# Mutating a nanobody against a plant SOUL heme-binding protein

The target was a SOUL heme-binding protein from vascular plants, possibly a single domain of it: MGMVLGKISVETPKYELVRKEDGFEVRDYAPRIIAEVSYDPAEMRSGRDGGFSILADYIGALGKPKNEPAQKIAMTAPVITKQSSSGGAIANAPVIESKSDGRVTMQFVLPSGLTMESIPRPMDERVRVIPLPQQKFGVLGFTGVAGDDLVKNKVELLRKNLAAAGYQVAGDYILARYNPPWTPGFLRTNEVMLPLE

The starting binder was a 123-residue nanobody: QVQLQESGGGLVQAGGSLRLSCAASGRTSRLDFIGWFRQAPGKEREFVTAIGWKIDLANYADSVKGRFTISRDNAKNTAYLQMNSLKPEDTAVYYCAGGRIDPDTGEGEYDYWGQGTQVTVSS

Predicted structure:
């Protein structure tokens, strides 16, 4: 049992559950290491895949790993995306602000057995390997395809619930997708997460 | 355009095994992932399993975990579904399906579908 060709046992980031309520959790995530790429979605017309494929190349999921010394790195869940801040303009802008400033950052959390010393260097200069500190998050899970409108609605709900519970948000949200992109929407697990002070 | 053609369906006793094949042709460079759905009479089509065409990552519906294995052979443009420990509940038309991953969002949709192959599991 469990011997499945093409099946990968998938690690997730470790955390302590601090609080569980209707409509959100508070989790205290342990230090972790991520590989990330930032890109402008409008510039992805060159034919090669976007942030997911760049990171998949780094870990070796698409074949020979684009790292040095060459080493395949196990894929984990979730895949994290976040948008670069467009300078607060979204918070008070009426509508028409340009979306050309909306860069996306995608992150893979690397397996917990790796250290900054043991992780191979990316050959693609767009990929950065970054240690992240312990961090508390408010978290709200949902199903479905995580399109922009659904994500925006879930983030606003999470902000409301956290504020009502007395928490202060320390930064922009992140989106965590736990399933491969070919998973039908009704079977997906997604989370929006807001860092807490 | 990508065309998908299933083969290997048939009648099998409960507890038995069957292997389905899905041959892909046409512009296979547009396939990022491939998988299997099934539809029993009077029921909605349900997801069974899928795998990345290049990415070695598969996932399975809970009802088939541990019994079914998806694989692919990119040199032959073919995906396979090995079905072991078959149950009468696995009786369905099995459809091969695949698509592209949107480079902006990282989301995939099943744009290409085969005609289906019948699998019947008798008690």
């Amino acid at each position: 049992m469990g011997m499945v060709l093409g099946k990968i046992s998938v690690e997730t980031p470790k955390y302590e559950l601090v609080r569980k309520e209707d409509g959100f959790e508070v989790r205290d995530y342990a230090p972790r290491i991520i590989a990330e790429v930032s890109y402008d979605p409008a510039e992805m017309r060159s034919g090669r895949d976007g942030g997911f494929s760049i990171l998949a190349d780094y870990i070796g999921a698409l074949g020979k790993p684009k790292n040095e010394p060459a080493q395949k790195i196990a894929m984990t869940a979730p895949v994290i995306t976040k948008q670069s801040s467009s300078g607060g303009a979204i918070a008070n802008a009426p509508v028409i602000e340009s979306k050309s400033d909306g860069r996306v950052t995608m992150q893979f959390v690397l397996p917990s057995g790796l250290t900054m010393e043991s992780i191979p260097r990316p050959m693609d200069e767009r990929v950065r390997v970054i240690p992240l500190p312990q961090q508390k998050f408010g978290v709200l899970g949902f199903t479905g395809v995580a399109g922009d409108d659904l994500v925006k609605n879930k983030v606003e709900l999470l902000r409301k619930n956290l504020a009502a519970a007395g928490y202060q948000v320390a930064g922009d949200y992140i989106l965590a997708r736990y399933n491969p992109p070919w998973t039908p929407g009704f079977l997906r697990t997604n989370e929006v997460m807001l860092p807490l002070e | 355009q990508v065309q998908l053609q299933e083969s290997g369906g048939g009648l099998v006793q409960a507890g038995g095994s069957l292997r389905l094949s899905c041959a892909a042709s046409g512009r296979t460079s547009r396939l990022d992932f491939i998988g299997w759905f099934r539809q029993a009479p009077g029921k909605e089509r349900e997801f069974v399993t899928a795998i990345g065409w290049k990415i070695d990552l598969a996932n399975y519906a809970d009802s088939v975990k541990g019994r079914f294995t998806i694989s692919r052979d990119n040199a032959k443009n073919t995906a396979y579904l090995q079905m072991n420990s078959l149950k009468p509940e696995d009786t369905a038309v099995y459809y091969c399906a695949g698509g592209r991953i949107d480079p902006d969002t990282g989301e995939g949709e099943y744009d290409y579908w085969g005609q289906g192959t019948q699998v019947t599991v008798s008690s």

The site centered on a target loop containing Pro181, Trp182, Thr183 and Pro184. Residues from all three of the nanobody's binding loops (CDRs) gathered around Trp182, while its framework residues Phe37 and Phe47 rested on Pro184. Nearby, the target offered a nonpolar patch at Phe52 and Leu62, and positive charges at Arg48, Arg177 and Arg188.

All structures and binding outcomes here were computed, and none was measured. Numbering runs sequentially along each chain and follows no antibody scheme. Each design was made from the best design so far and compared with it.

## G52I

The calculation disfavored G52I, in CDR2. The binder's Gly52 had only grazed target Trp182, whereas isoleucine packed against it. The pose shifted, and although some contacts formed elsewhere, binder Phe47, Ile55 and Leu57 lost their packing on target Leu187, Phe52 and Pro180, respectively. Making room for a branched side chain probably cost more than the new packing returned.

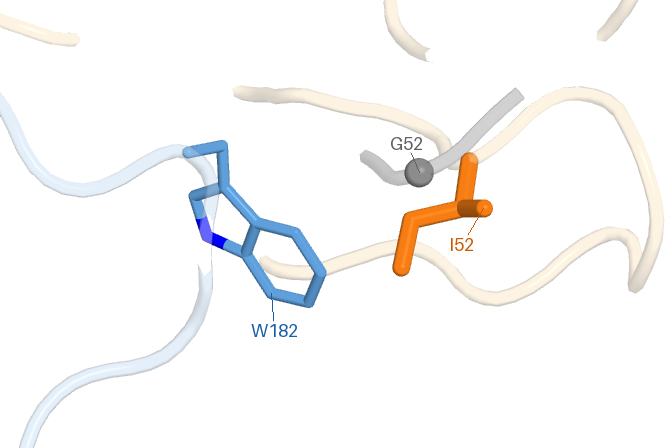
G52I beside target Trp182, with the old side chain in gray, the new one in orange and the target in blue. Here and below, any dashes link polar atoms that lie close in one sampled model; the text counts only contacts that most of the models share.

## I51T

I51T, one position earlier in CDR2, left predicted binding about the same and was not kept. Both isoleucine and the smaller, more polar threonine made only marginal contact with target Trp182. As the pose moved, the backbone of binder Leu57 gained a hydrogen bond to Trp182, and binder Asn59 came off target Pro180. Those changes may have offset each other.

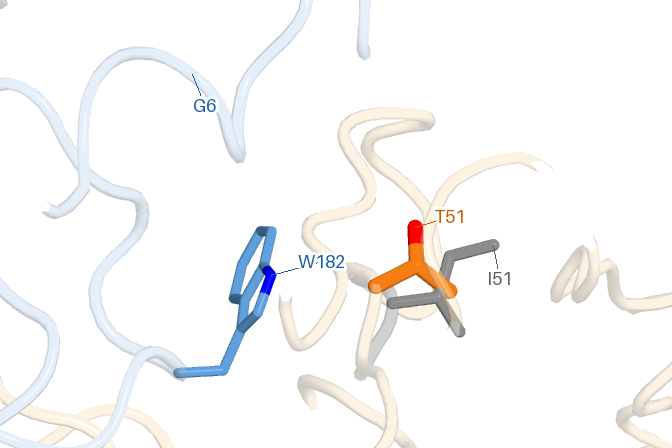
I51T, shown with target Gly6 and Trp182.

## F33T and G108L

Combining F33T in CDR1 with G108L in CDR3 made the nanobody far less likely to bind, by the model. Binder Phe33 had packed against target Trp182, and binder Gly108 had shared a backbone hydrogen bond with target Pro181. The mutant could not be placed reliably, so its contacts were unknown. Threonine removed an aromatic face and leucine may have crowded a close backbone approach, but either could have caused the drop.

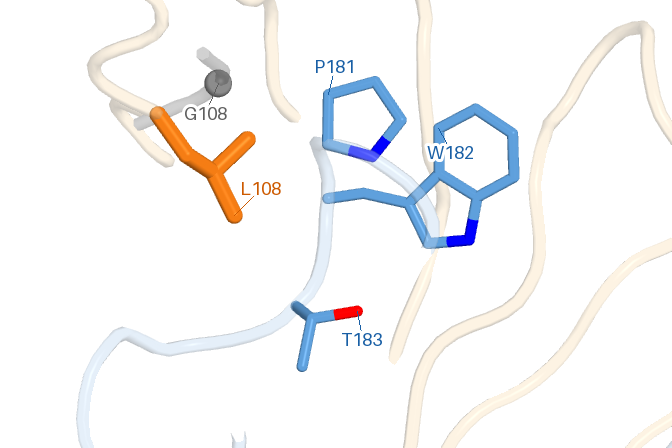
G108L, shown with target Pro181, Trp182 and Thr183.

## Y110L

Y110L, in CDR3, was disfavored by the calculation. The binder's Tyr110 had both packed on target Trp182 and hydrogen-bonded to its backbone. Leucine, with neither ring nor hydroxyl, kept no consistent contact with the target. In the shifted pose, binder Ala50 gained a backbone hydrogen bond to Trp182, while binder Phe37 left target Pro184. Losing both of tyrosine's roles seemed the likeliest explanation.

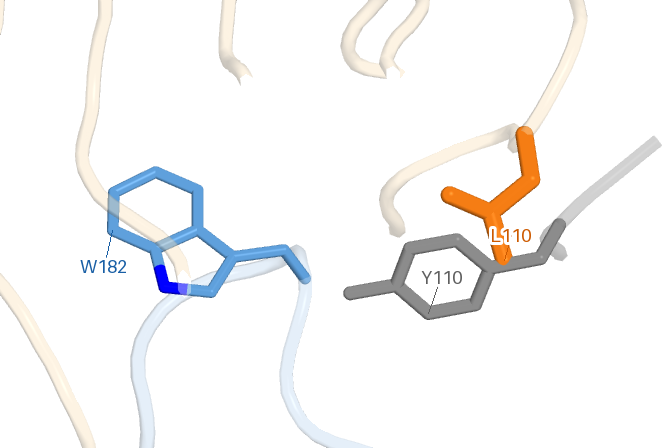
Y110L next to target Trp182.

## G52M

By the model, G52M made binding much less likely. The CDR2 glycine's light contact with target Trp182 gave way to a complex too uncertain to interpret. Methionine is more flexible than isoleucine, but flexibility apparently did not make a large side chain acceptable here.

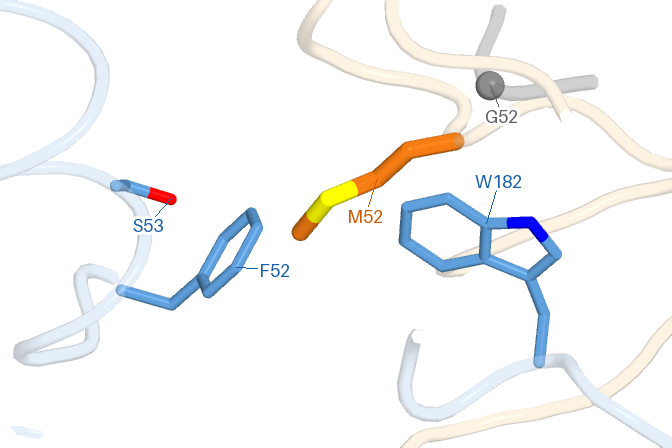
G52M in the binder, with target Phe52, Ser53 and Trp182.

## G52E

G52E was strongly disfavored by the calculation. Again, no dependable pose emerged. Where glycine had just brushed target Trp182, glutamate would have added both bulk and a charge that is costly to bury. Since uncharged replacements had also fared poorly, charge was unlikely to be the whole explanation.

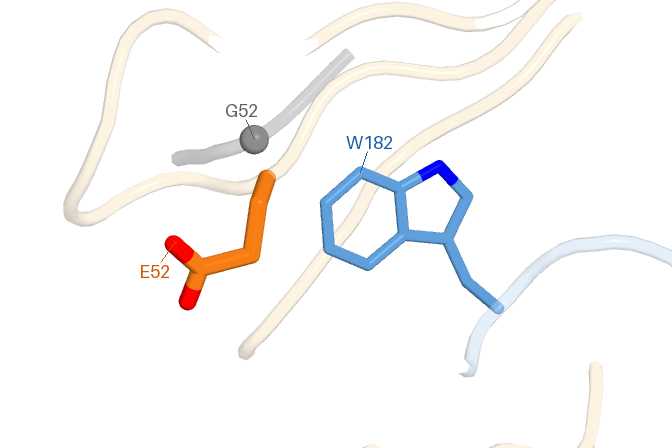
G52E next to target Trp182.

## F33H

The calculation was essentially indifferent to F33H in CDR1, so phenylalanine stayed. Histidine packed on target Trp182 as phenylalanine had, suggesting that another flat ring of similar size could do the job. The pose did shift, separating binder Phe37 from target Pro184 and breaking the salt bridge from binder Glu107 to target Arg177. The contacts did not explain why those losses cost so little.

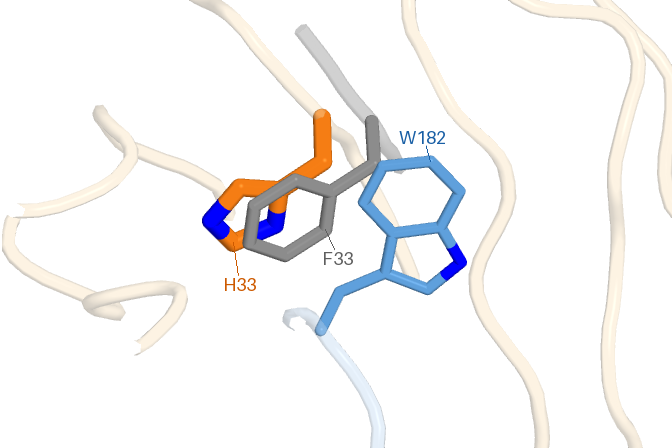
F33H next to target Trp182.

## K54Y and Y110V

With K54Y in CDR2 and Y110V in CDR3, the design was far less likely to bind, by the model. Binder Lys54 had sat near target Arg48, so tyrosine could in principle have relieved a repulsion. Valine, however, removed the ring and hydroxyl that binder Tyr110 used on target Trp182. The Y110L result made that loss a reasonable suspect, but with no trustworthy pose and no test of K54Y alone, the effects could not be separated.

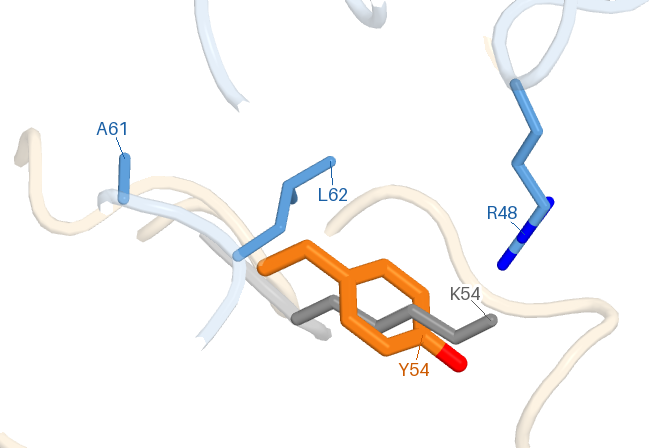
K54Y, shown with target Arg48, Ala61 and Leu62.

## G52S and N59Y

The calculation heavily disfavored the CDR2 pair G52S and N59Y. Binder Gly52 had lain at the edge of target Trp182, while binder Asn59 had packed on target Pro180 and hydrogen-bonded to Trp182 and Thr183. The mutant had no reliable placement. A bulky tyrosine may have disrupted those bonds, or even serine may have been too much at position 52.

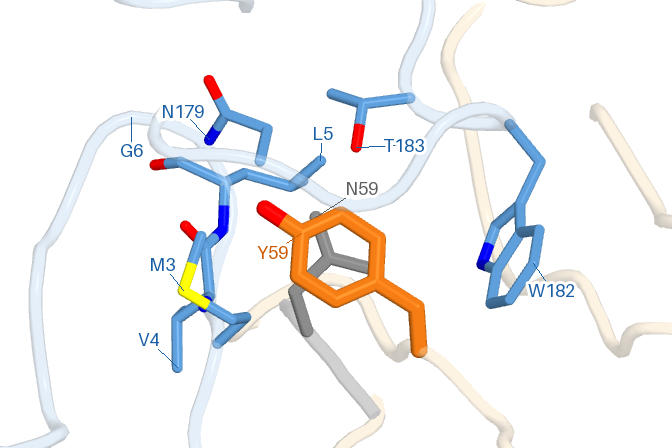
N59Y among target residues including Met3, Val4, Asn179, Trp182 and Thr183.

## L57A

L57A, in CDR2, was favored by the calculation and replaced the starting sequence as the best design so far. Leucine had packed on target Pro180 and Trp182, and alanine kept only the Trp182 contact. The nanobody settled differently: its Ile55 reached Trp182, its Ile101 packed on target Phe52, and its Pro103 formed a backbone hydrogen bond with that same phenylalanine. Binder Asn59 gave up its hydrogen bond to target Thr183.

Trimming the side chain plausibly let CDR3 engage the target helix carrying Phe52. If so, much of the benefit arose away from the mutation itself.

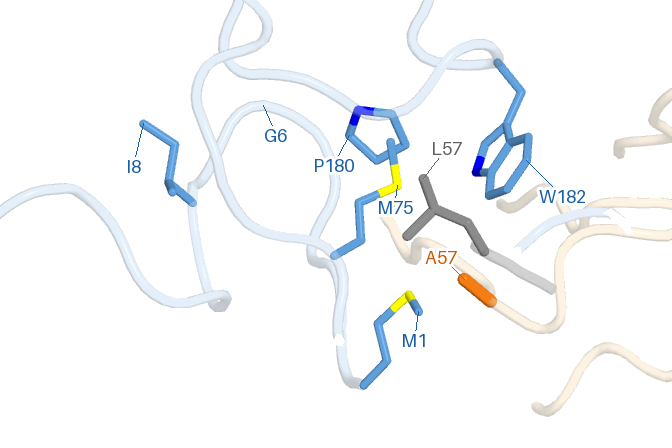
L57A among target residues including Met75, Pro180 and Trp182.

## F33W

Added on top of L57A, F33W made binding much less likely, by the model. Binder Phe33 had rested against target Trp182, but with tryptophan there was no credible pose to inspect. Given that histidine had been tolerated, the larger double ring may simply not have fitted this part of CDR1.

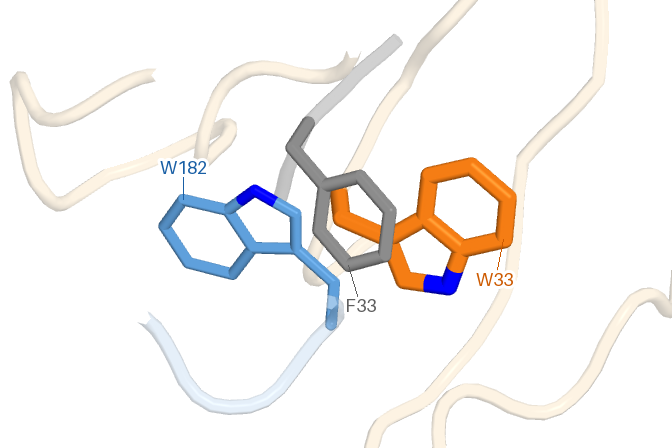
F33W next to target Trp182.

## G52N

G52N, also on the L57A background, was sharply disfavored by the calculation. Binder Gly52 still only skimmed target Trp182, and the asparagine mutant could not be positioned with confidence. Nonpolar, charged and now neutral polar replacements had all lost ground. That suggested CDR2 needed either the space glycine leaves or a backbone shape that glycine adopts easily.

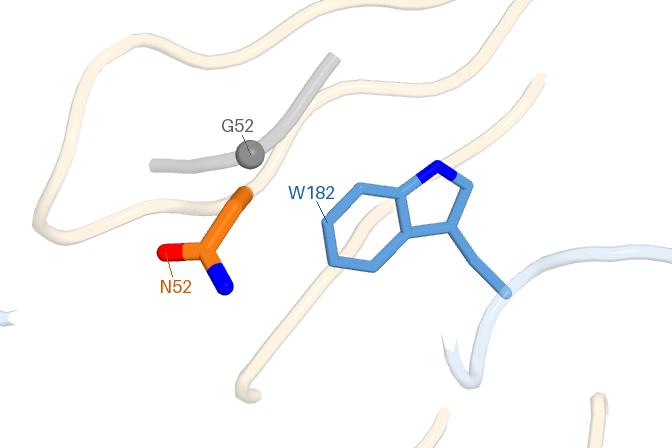
G52N next to target Trp182.

## N59M and P103T

Together, N59M in CDR2 and P103T in CDR3 made the nanobody more likely to bind, by the model, and both were carried forward with L57A. Binder Asn59 had packed on target Pro180 and hydrogen-bonded to Trp182, whereas methionine packed on Trp182 and Thr183. At binder position 103, threonine preserved proline's backbone hydrogen bonds with target Gly51, Phe52 and Ser53, and added packing on Ser53.

Methionine's pliable, nonpolar chain may have suited the tryptophan surface, and threonine may have fitted the helix more closely. Neither was tested alone, so the credit belonged to the pair.

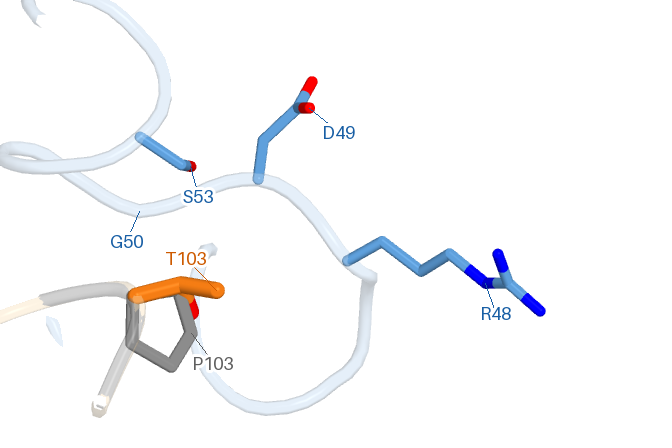
P103T, shown with target Arg48, Asp49, Gly50 and Ser53.

## T103N

The calculation favored T103N, which became part of the best design so far. Like threonine, asparagine packed on target Ser53 and made backbone-to-backbone hydrogen bonds with Gly51 and Phe52. It also packed on target Gly50 and Phe52, and hydrogen-bonded to the backbone of Arg48 and Ser53, the latter replacing threonine's backbone-to-backbone bond. The pose shifted, and binder Asp104 lost a backbone hydrogen bond with target Phe52.

Where a loop runs into a helix, backbone groups often lack partners. Asparagine's amide can both donate and accept hydrogen bonds, which probably suited this stretch of the target.

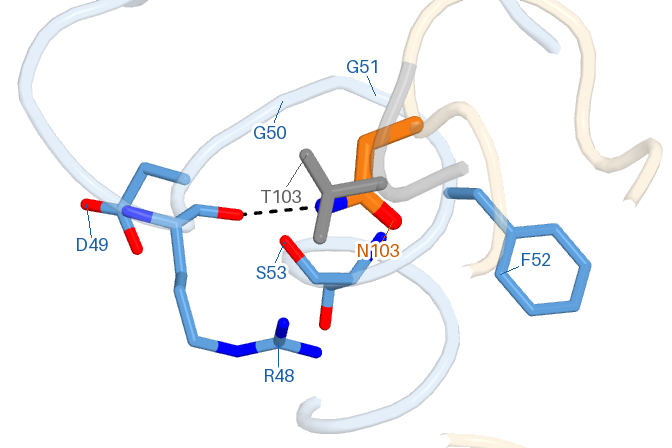
T103N beside the target segment from Arg48 to Ser53.

## F33L

F33L, in CDR1, left the design far less likely to bind, by the model. Leucine still packed on target Trp182, as phenylalanine had, and the only loss elsewhere was binder Asn103's packing on target Ser53. These contacts did not account for so large a drop. Taken with the histidine and tryptophan results, it suggested a need for a flat ring of moderate size, which hydrophobicity alone could not meet.

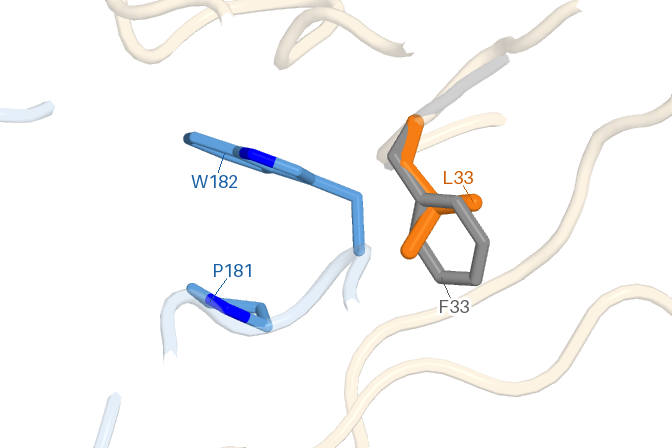
F33L, shown with target Pro181 and Trp182.

## M59N and E107G

The pairing of M59N in CDR2 with E107G in CDR3 was strongly disfavored by the calculation. Restoring binder Asn59 traded packing on target Thr183 for a hydrogen bond to Trp182. Binder Glu107 had packed against target Arg177 and Arg188 and formed salt bridges with both, whereas glycine scarcely reached Pro181 and Arg188. Removing a negative charge from this basic patch was a plausible cause, although the change at position 59 may have contributed.

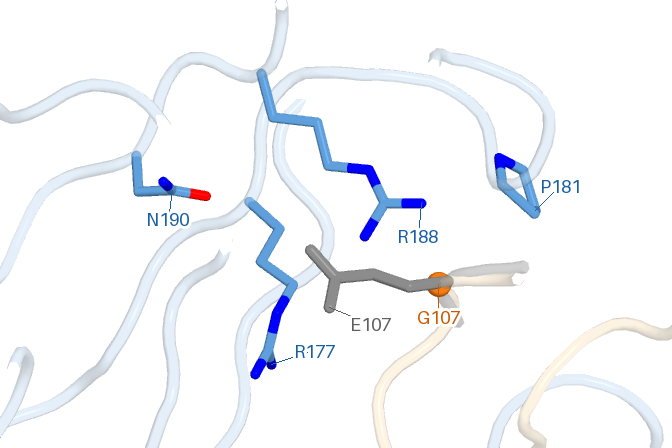
E107G, shown with target Arg177, Pro181, Arg188 and Asn190.

## The final design: L57A, N59M and P103N

The best design overall carried L57A, N59M and P103N, the last reached by way of threonine: QVQLQESGGGLVQAGGSLRLSCAASGRTSRLDFIGWFRQAPGKEREFVTAIGWKIDAAMYADSVKGRFTISRDNAKNTAYLQMNSLKPEDTAVYYCAGGRIDNDTGEGEYDYWGQGTQVTVSS

By the model, it was far more likely to bind than the starting nanobody, and its interface was predicted with confidence.

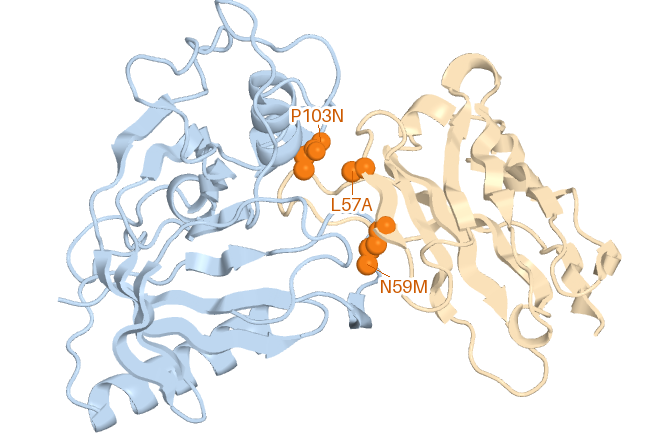
The whole final complex, with the target in pale blue, the binder in pale orange and the side chains that differ from the start as orange spheres.

## What this target wants from a binder

The predictions favored a close but uncrowded fit around target Trp182. On the binder, that meant a single aromatic ring at position 33, tyrosine at 110 for both packing and hydrogen bonding, glycine at 52 and a small alanine at 57. Methionine at 59 was favored as part of a pair. Framework Phe37 and Phe47 covered target Pro184, while binder Ile55 and Ile101 gave target Phe52 nonpolar partners, though none of these four was mutated.

Around that core, the predictions favored polar side chains matched to the target. Asparagine at binder position 103 suited the backbone between target Arg48 and Ser53. Acidic binder residues met the target's arginines: Asp32 with Arg48, Asp104 with Arg45, Glu109 with Arg188, and Glu107 with both Arg177 and Arg188. Of those, only Glu107 was changed, and never alone.

By the calculation, the things to avoid were adding a side chain at binder position 52, replacing Phe33 with leucine or tryptophan, and swapping Tyr110 for an aliphatic residue. Removing Glu107 or enlarging Gly108 also looked risky, although that evidence came only from double mutants.